Q: An arginine on a helix of the target, an archaeal UPF0033 domain-containing protein, meets a cluster of binder side chains. What surrounds it?

The target sequence is: MGGEKIDLKPLEENRYELDVRGYSCPYPEVFARRALEKIDSGEILELKLDNKPSCERVPLAVEEEGHECLDVDQLEKALWIIRIRKKIN

The starting minibinder is: MSREDYRAIFRFLMAMVDVAEETGNEELFRAAMGMRGSPEFQAFEDAVIRNGFDGVDPAIGDALDRRMRSFVRMFRKNMPEAFERVRALAEARQ

Co-folded model of the target and the binder:
């Protein structure tokens, strides 16, 4: 359901990576939300994206749920990284 | 359309996604994702990104409001049990 299984990859004890390249709105936002539900308060999700519209909408979506978008960084023409801190509750 | 109105819409659609996942209801999931990805929803988010909530052209907000009202009406008509479950979940999260 939702089409694809997300593959949340630990990078460090408090940091995780999710690669959602190949997906467009609104799938990256939904997948980011699912990933944030699986990690602990204050931990960081690094989201890999391949399109600018998703890079603009993911921050809006996660911030409306109370998470913090730390930065949006374009590393290559078709590679953005968004770093999101899960809200403290 | 205010930030509070947008937040209510966003929460309702995400409650639809959650209920769809809990119950394995593919039709409900596709409905929520379709509305989330609709031109009116995306135009409103684009306007917020460019201009902030206070700077959104009222016509863009009005278009989203009309689309959402129509969407909810059809959702309630076509899937009344799912609608009541979603409404309750969205209210509990306010």
């Amino acid at each position: 359901m939702g089409g694809e299984k997300i593959d949340l990859k630990p990078l460090e004890e408090n940091r995780y990576e999710l690669d959602v390249r190949g997906y467009s709105c609104p799938y990256p936002e939904v997948f980011a939300r699912r990933a944030l539900e699986k990690i602990d308060s204050g931990e960081i999700l690094e989201l890999k994206l391949d399109n600018k519209p998703s890079c603009e909408r993911v921050p809006l979506a996660v911030e409306e749920e109370g998470h913090e978008c730390l930065d949006v960084d374009q590393l290559e023409k078709a590679l953005w990284i968004i770093r999101i801190r899960k809200k403290i509750n | 359309m205010s930030r509070e109105d947008y937040r209510a819409i966003f929460r309702f659609l995400m409650a639809m996604v959650d209920v769809a996942e809990e119950t394995g209801n593919e039709e409900l999931f596709r409905a929520a994702m379709g509305m989330r990805g609709s031109p009116e929803f995306q135009a409103f988010e684009d306007a917020v990104i460019r201009n902030g909530f206070d700077g959104v052209d009222p016509a863009i907000g009005d278009a989203l409001d009309r689309r959402m009202r129509s969407f909810v009406r059809m959702f309630r008509k076509n899937m009344p049990e799912a609608f009541e479950r979603v409404r309750a979940l969205a209210e509990a999260r306010q």

A: That residue, target Arg57, forms salt bridges with Glu45 and Asp46 on binder helix 3. Binder helix 1 runs past target Arg33, Arg34 and Glu64, while helix 2 covers target Pro26, Tyr27 and Val30. All structures and binding effects discussed here are predicted rather than measured. Each candidate mutates the best binder so far, called the parent sequence.

Q: What does Glu26→Ser/Ile49→Glu do?

A: Predicted affinity decreases sharply. Binder Glu26 only grazes target Met1, whereas Ile49 rests against target Glu56 and Arg57. The candidate has no reliable placement. Putting a carboxylate near target Glu56 may be costly, but the mutations are not separated.

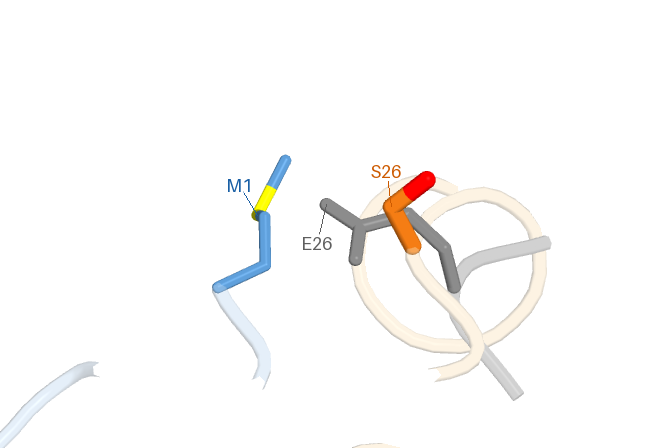
Glu26→Ser near target Met1, with the old side chain gray, the new one orange and target residues blue. In every panel, a dashed line is a polar contact in that particular model; the text goes by what most predictions agree on, which may be fewer bonds.

Q: And Tyr6→Ala/Glu45→Lys?

A: This is expected to be a much weaker binder, with no settled pose. Alanine removes the ring lying against target Glu64, and lysine reverses a charge paired with target Arg57. Either could contribute.

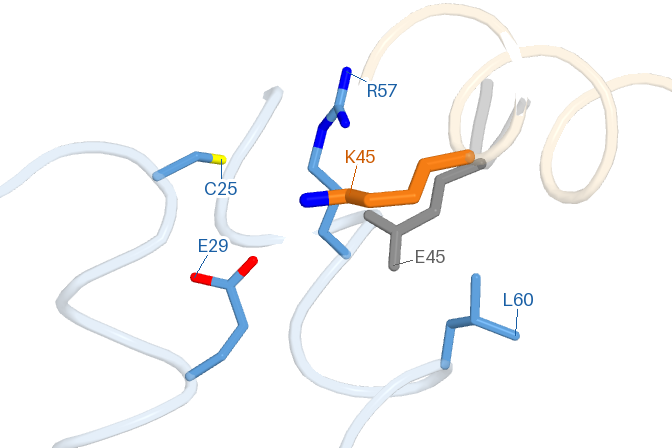
Glu45→Lys laid onto the parent's pose, with target Cys25, Glu29, Arg57 and Leu60.

Q: How does Met14→Gln/Gln42→Trp fare?

A: It is predicted to weaken binding greatly. In the parent, Met14 leans on target Arg33, and Gln42 makes a backbone hydrogen bond to target Arg57. Where the replacements would sit is uncertain.

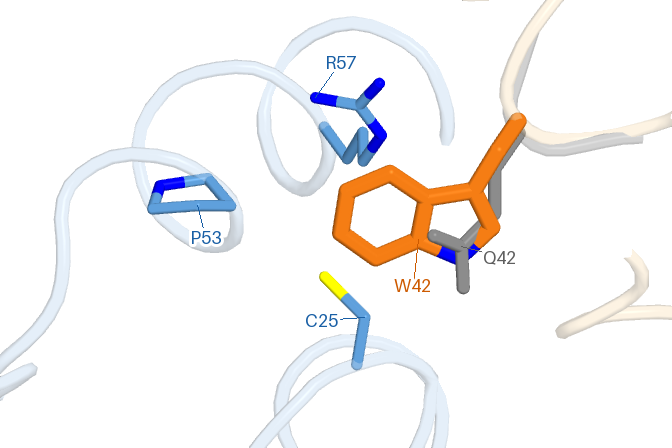
Gln42→Trp with target Cys25, Pro53 and Arg57.

Q: What about Phe53→Leu, in the loop after helix 3?

A: Predicted affinity decreases. The ring touches target Leu60, and the smaller leucine may cover it less well, although no dependable pose is available to show this.

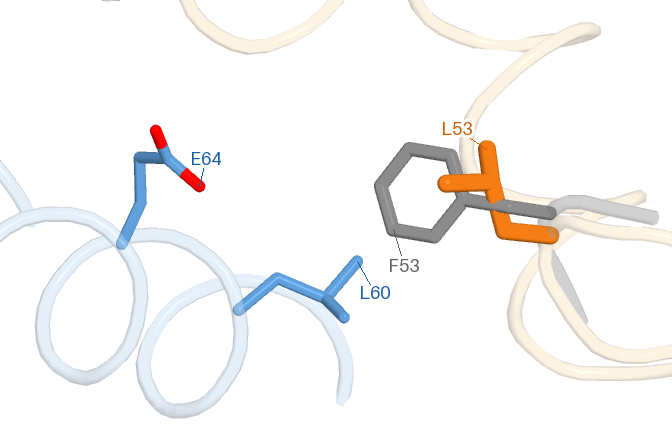
Phe53→Leu with target Leu60 and Glu64.

Q: What comes of Arg3→Tyr/Met14→Gln?

A: A far weaker binder is expected, and its docking is unresolved. Tyrosine cannot keep the salt bridge from binder Arg3 to target Glu64, and glutamine again makes the contact with target Arg33 more polar.

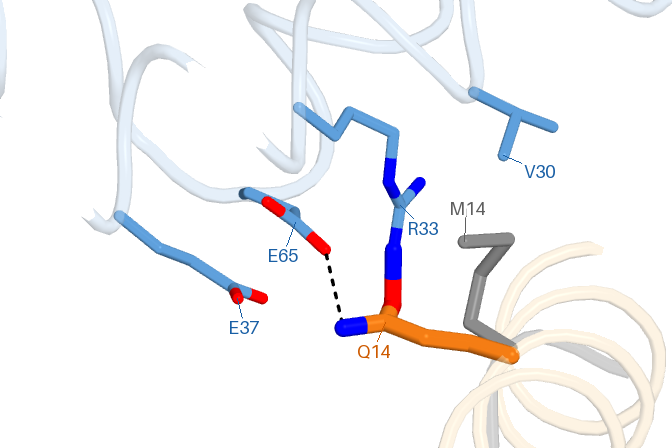
Met14→Gln with target Val30, Arg33, Glu37 and Glu65.

Q: And Ala20→Leu/Glu26→Tyr?

A: The pair is predicted to weaken binding severely. Both original residues merely brush target Met1. Larger side chains might crowd this edge, but without a trustworthy pose the contacts leave the loss unexplained.

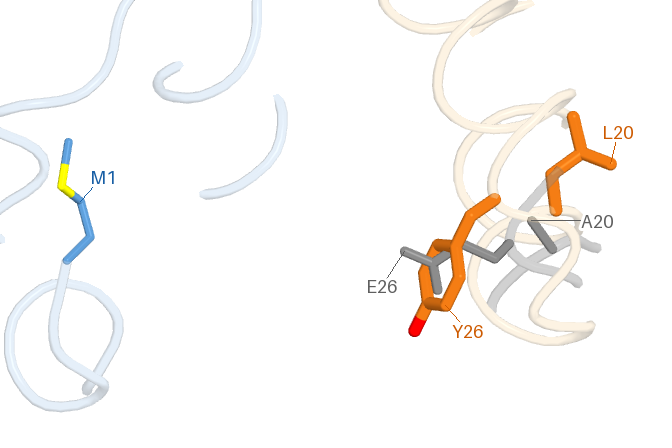
Ala20→Leu/Glu26→Tyr near target Met1.

Q: What happens with Met14→Trp?

A: Predicted affinity is essentially unchanged, so the parent sequence stays. Tryptophan keeps the contact with target Arg33 and also reaches target Glu29 and Val30. There seems to be room for a large nonpolar group, though the extra reach brings no evident benefit.

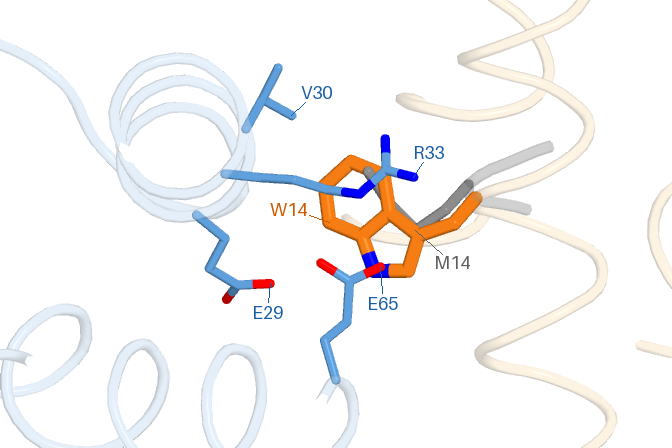
Met14→Trp with target Glu29, Val30, Arg33 and Glu65.

Q: How about Arg36→Ala/Asp46→Trp?

A: This is expected to be a stronger binder, and it becomes the parent sequence. Ala36 still touches target Pro26, while Trp46 trades a salt bridge for packing across target Pro53, Glu56 and Arg57. Binder Tyr6 now reaches target Leu60, and binder Gln42 meets target Cys25 but loses its backbone hydrogen bond. The broad indole ring may more than repay the lost charge pair, though neither mutation is tested alone.

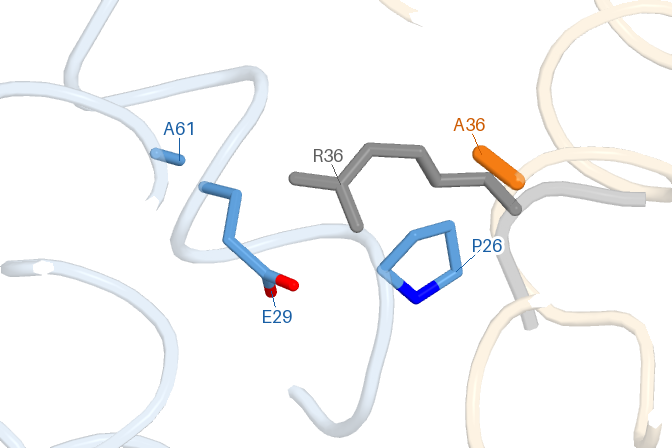
Arg36→Ala with target Pro26, Glu29 and Ala61.

Q: What does Leu64→Phe do, in binder helix 4?

A: Predicted affinity increases greatly, and this mutation joins the parent sequence. Neither side chain has a steady contact with the target, so the effect appears indirect, perhaps through repacking that adjusts helix 1. There, binder Phe10 shifts from target Glu65 to Arg33, binder Arg11 pairs with target Glu65, and binder Met14 reaches target Arg34. Target Arg33 loses its salt bridge to binder Asp18, but is also relieved of the nearby positive charge of binder Arg93.

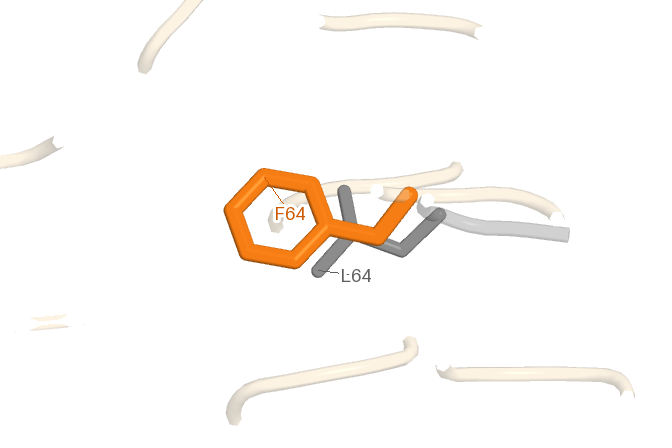
Leu64→Phe, with no target residue close enough to draw.

Q: What about Met14→Gln by itself?

A: It is predicted to weaken binding greatly, leaving no convincing pose. Methionine now lies across target Val30, Arg33 and Arg34. Glutamine is similar in length, so its polar amide probably suits the valine and the arginines' hydrocarbon stems poorly.

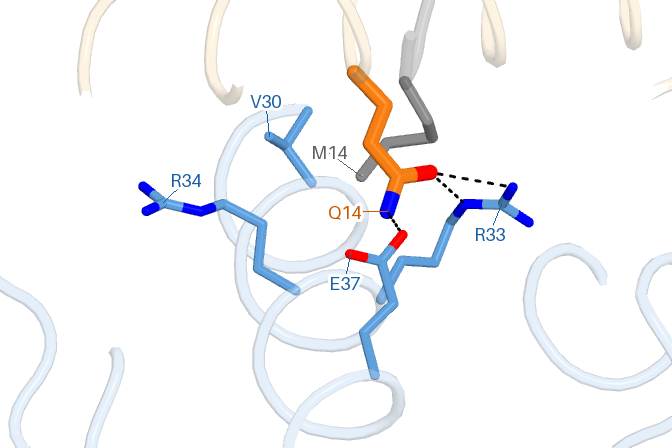
Met14→Gln with target Val30, Arg33, Arg34 and Glu37.

Q: And Phe53→Leu in this parent?

A: Predicted affinity decreases steeply. Phenylalanine spans target Leu60 and Glu64, whereas leucine keeps no lasting contact. The binder shifts, separating its Tyr6, Phe10 and Arg11 from target Leu60, Ala61 and Glu65, respectively. The ring may therefore help seat helix 1.

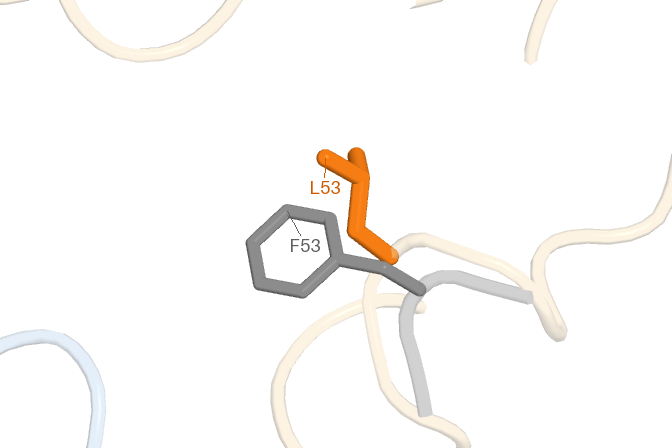
Phe53→Leu with the old binder laid onto the new pose and no target residue near enough to draw.

Q: How does Phe10→Met compare?

A: It is expected to be a much weaker binder. Methionine retains target Arg33 but loses Ala61, and the binder's Arg11 salt bridge and Glu26 contact with target Met1 disappear. A rigid ring seems to span this surface better than a flexible chain.

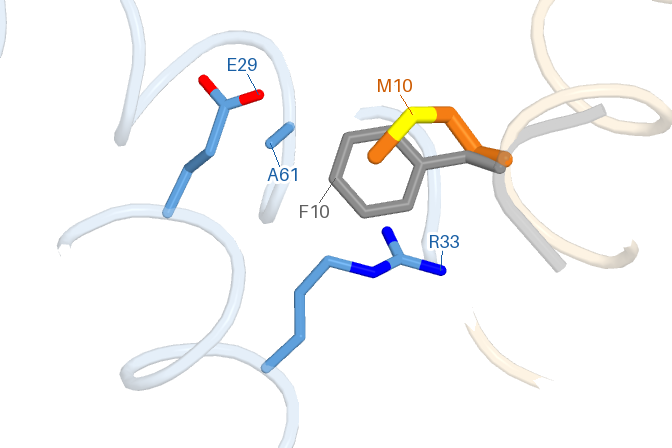
Phe10→Met with target Glu29, Arg33 and Ala61.

Q: What follows from Met14→Asn/Ile49→Glu?

A: Predicted affinity decreases heavily, and no clear binding mode emerges. Nonpolar residues facing target Val30 and Glu56 both become polar. This fits the earlier polar replacements, though each mutation's share is unknown.

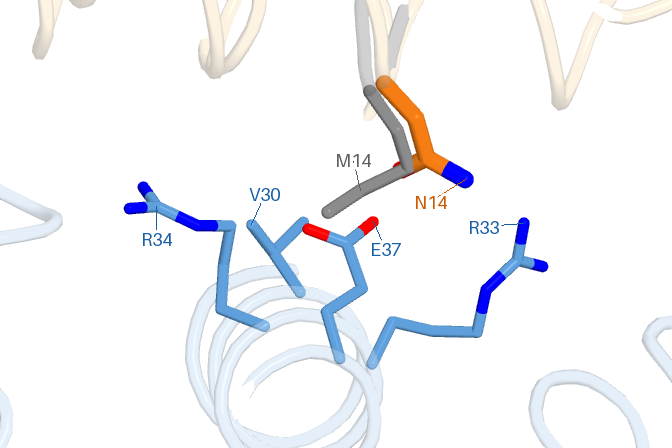
Met14→Asn laid onto the parent's pose, with target Val30, Arg33, Arg34 and Glu37.

Q: And Tyr6→Arg/Trp46→Lys?

A: Together they are predicted to weaken binding drastically. Flexible cations replace the rings covering target Leu60 and Glu64 on one side and Pro53, Glu56 and Arg57 on the other. The pose is uncertain, but the nearby glutamates apparently cannot compensate for lost packing.

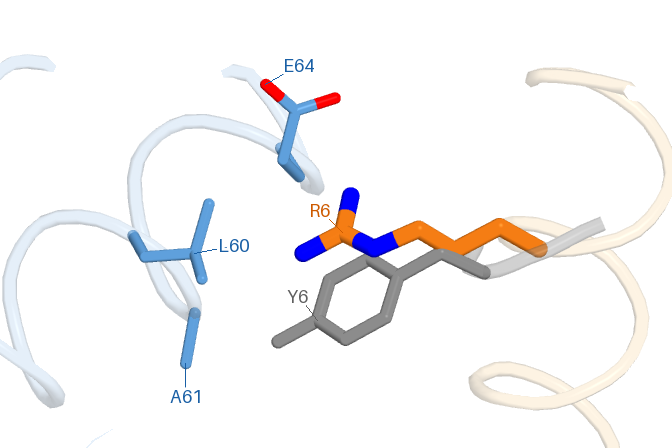
Tyr6→Arg laid onto the parent's pose, with target Leu60, Ala61 and Glu64.

Q: What about Ala20→Ser/Glu26→Arg?

A: A far weaker binder is expected. Neither new residue keeps contact with target Met1. Binder Met14 and Val17 also part from target Arg34, and binder Trp46 from target Arg57, which gains a backbone hydrogen bond with binder Ala36. Changes at this edge seem to spread across the interface.

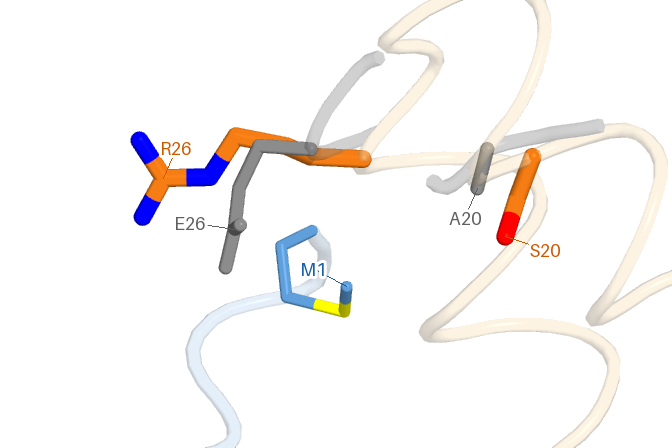
Ala20→Ser/Glu26→Arg near target Met1.

Q: What is the effect of Glu21→Gln/Glu45→Trp?

A: Predicted affinity decreases sharply. The parent's Glu21 forms salt bridges with target Arg34 and Lys38, and its Glu45 with target Arg57. The candidate docks differently, with Gln21 hydrogen-bonded to target Arg33 and Trp45 against target Ser24, Cys25 and Pro53. Those charge pairs may help set the binder's orientation.

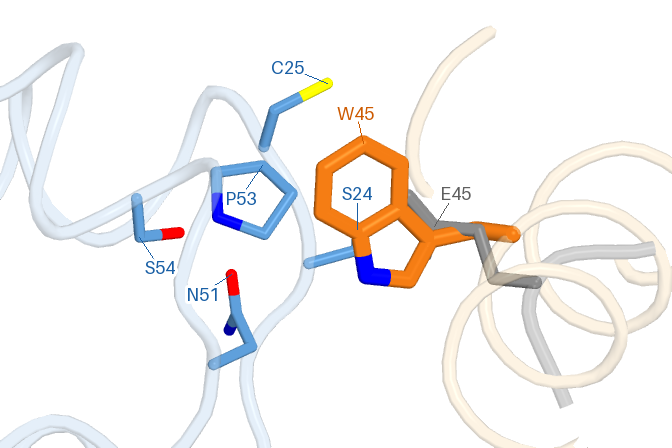
Glu45→Trp with the old binder laid onto the new pose, near target Ser24, Cys25, Asn51, Pro53 and Ser54.

Q: And Met14→Thr?

A: It is predicted to weaken binding greatly, with no reliable placement. Short, branched and polar, threonine probably cannot reproduce methionine's coverage of target Val30, Arg33 and Arg34.

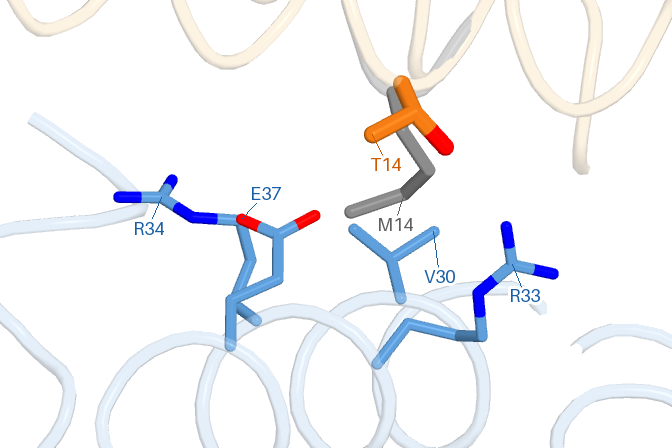
Met14→Thr laid onto the parent's pose, with target Val30, Arg33, Arg34 and Glu37.

Q: How does Met33→Ile fare, in helix 2?

A: This is expected to be a much weaker binder. Both side chains touch target Pro26, Tyr27 and Val30, so the contacts do not explain it. Branching near the backbone might fit less snugly.

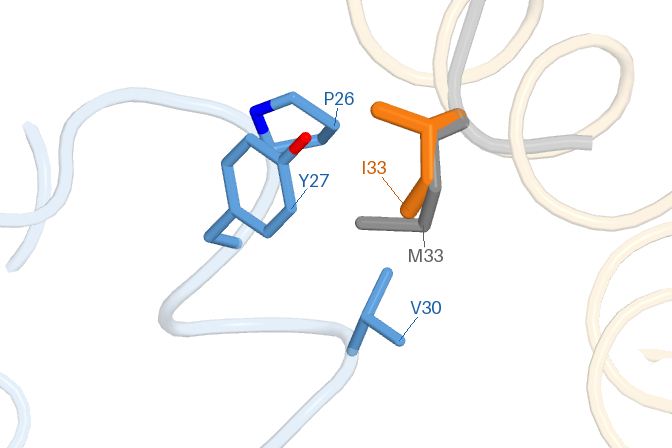
Met33→Ile with target Pro26, Tyr27 and Val30.

Q: What does Gly37→Tyr do?

A: Predicted affinity decreases severely, and the pose is unresolved. Glycine, in helix 2, just skims target Cys25 and Pro26, where there may be no room for a ring.

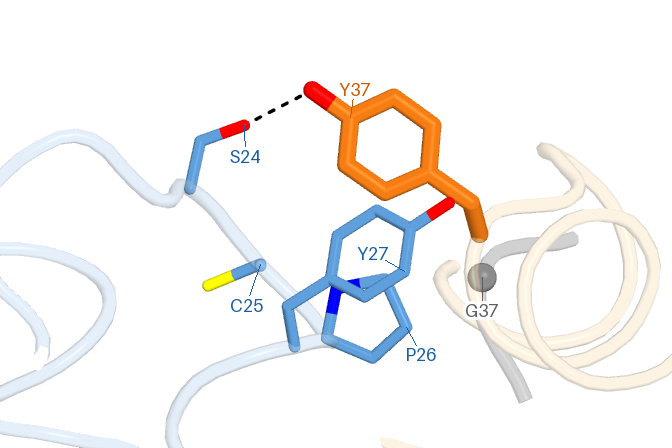
Gly37→Tyr with target Ser24, Cys25, Pro26 and Tyr27.

Q: Which design comes out best overall?

A: The one carrying Arg36→Ala/Asp46→Trp/Leu64→Phe, which has a confidently modelled interface and is expected to be a far stronger binder than the start.

Its sequence is: MSREDYRAIFRFLMAMVDVAEETGNEELFRAAMGMAGSPEFQAFEWAVIRNGFDGVDPAIGDAFDRRMRSFVRMFRKNMPEAFERVRALAEARQ

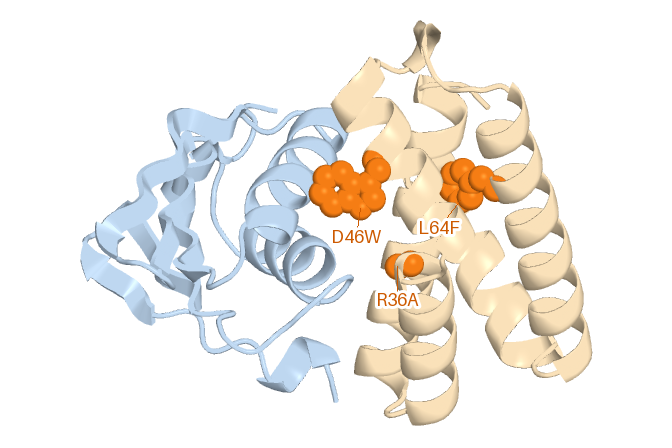
The whole final complex, with the target pale blue, the binder pale orange and side chains that differ from the start as orange spheres.

Q: What does this target want from a binder?

A: The predictions favor broad nonpolar packing flanked by complementary charges. Single mutations support binder Phe10 against target Arg33 and Ala61, Phe53 against target Leu60, Met33 over target Pro26 and Tyr27, and methionine or tryptophan at binder position 14 beside target Val30. They also favor phenylalanine at binder position 64, away from the interface.

Paired mutations give less direct support for binder Tyr6, Ile49 and Trp46 with Ala36, and for binder Arg3, Glu21 and Glu45 facing opposite charges. The predictions argue against glutamine or threonine at binder position 14, isoleucine at 33, bulk at 37 and replacing the interface rings with nonaromatic chains. They also suggest caution at binder positions 20 and 26, however light those contacts look.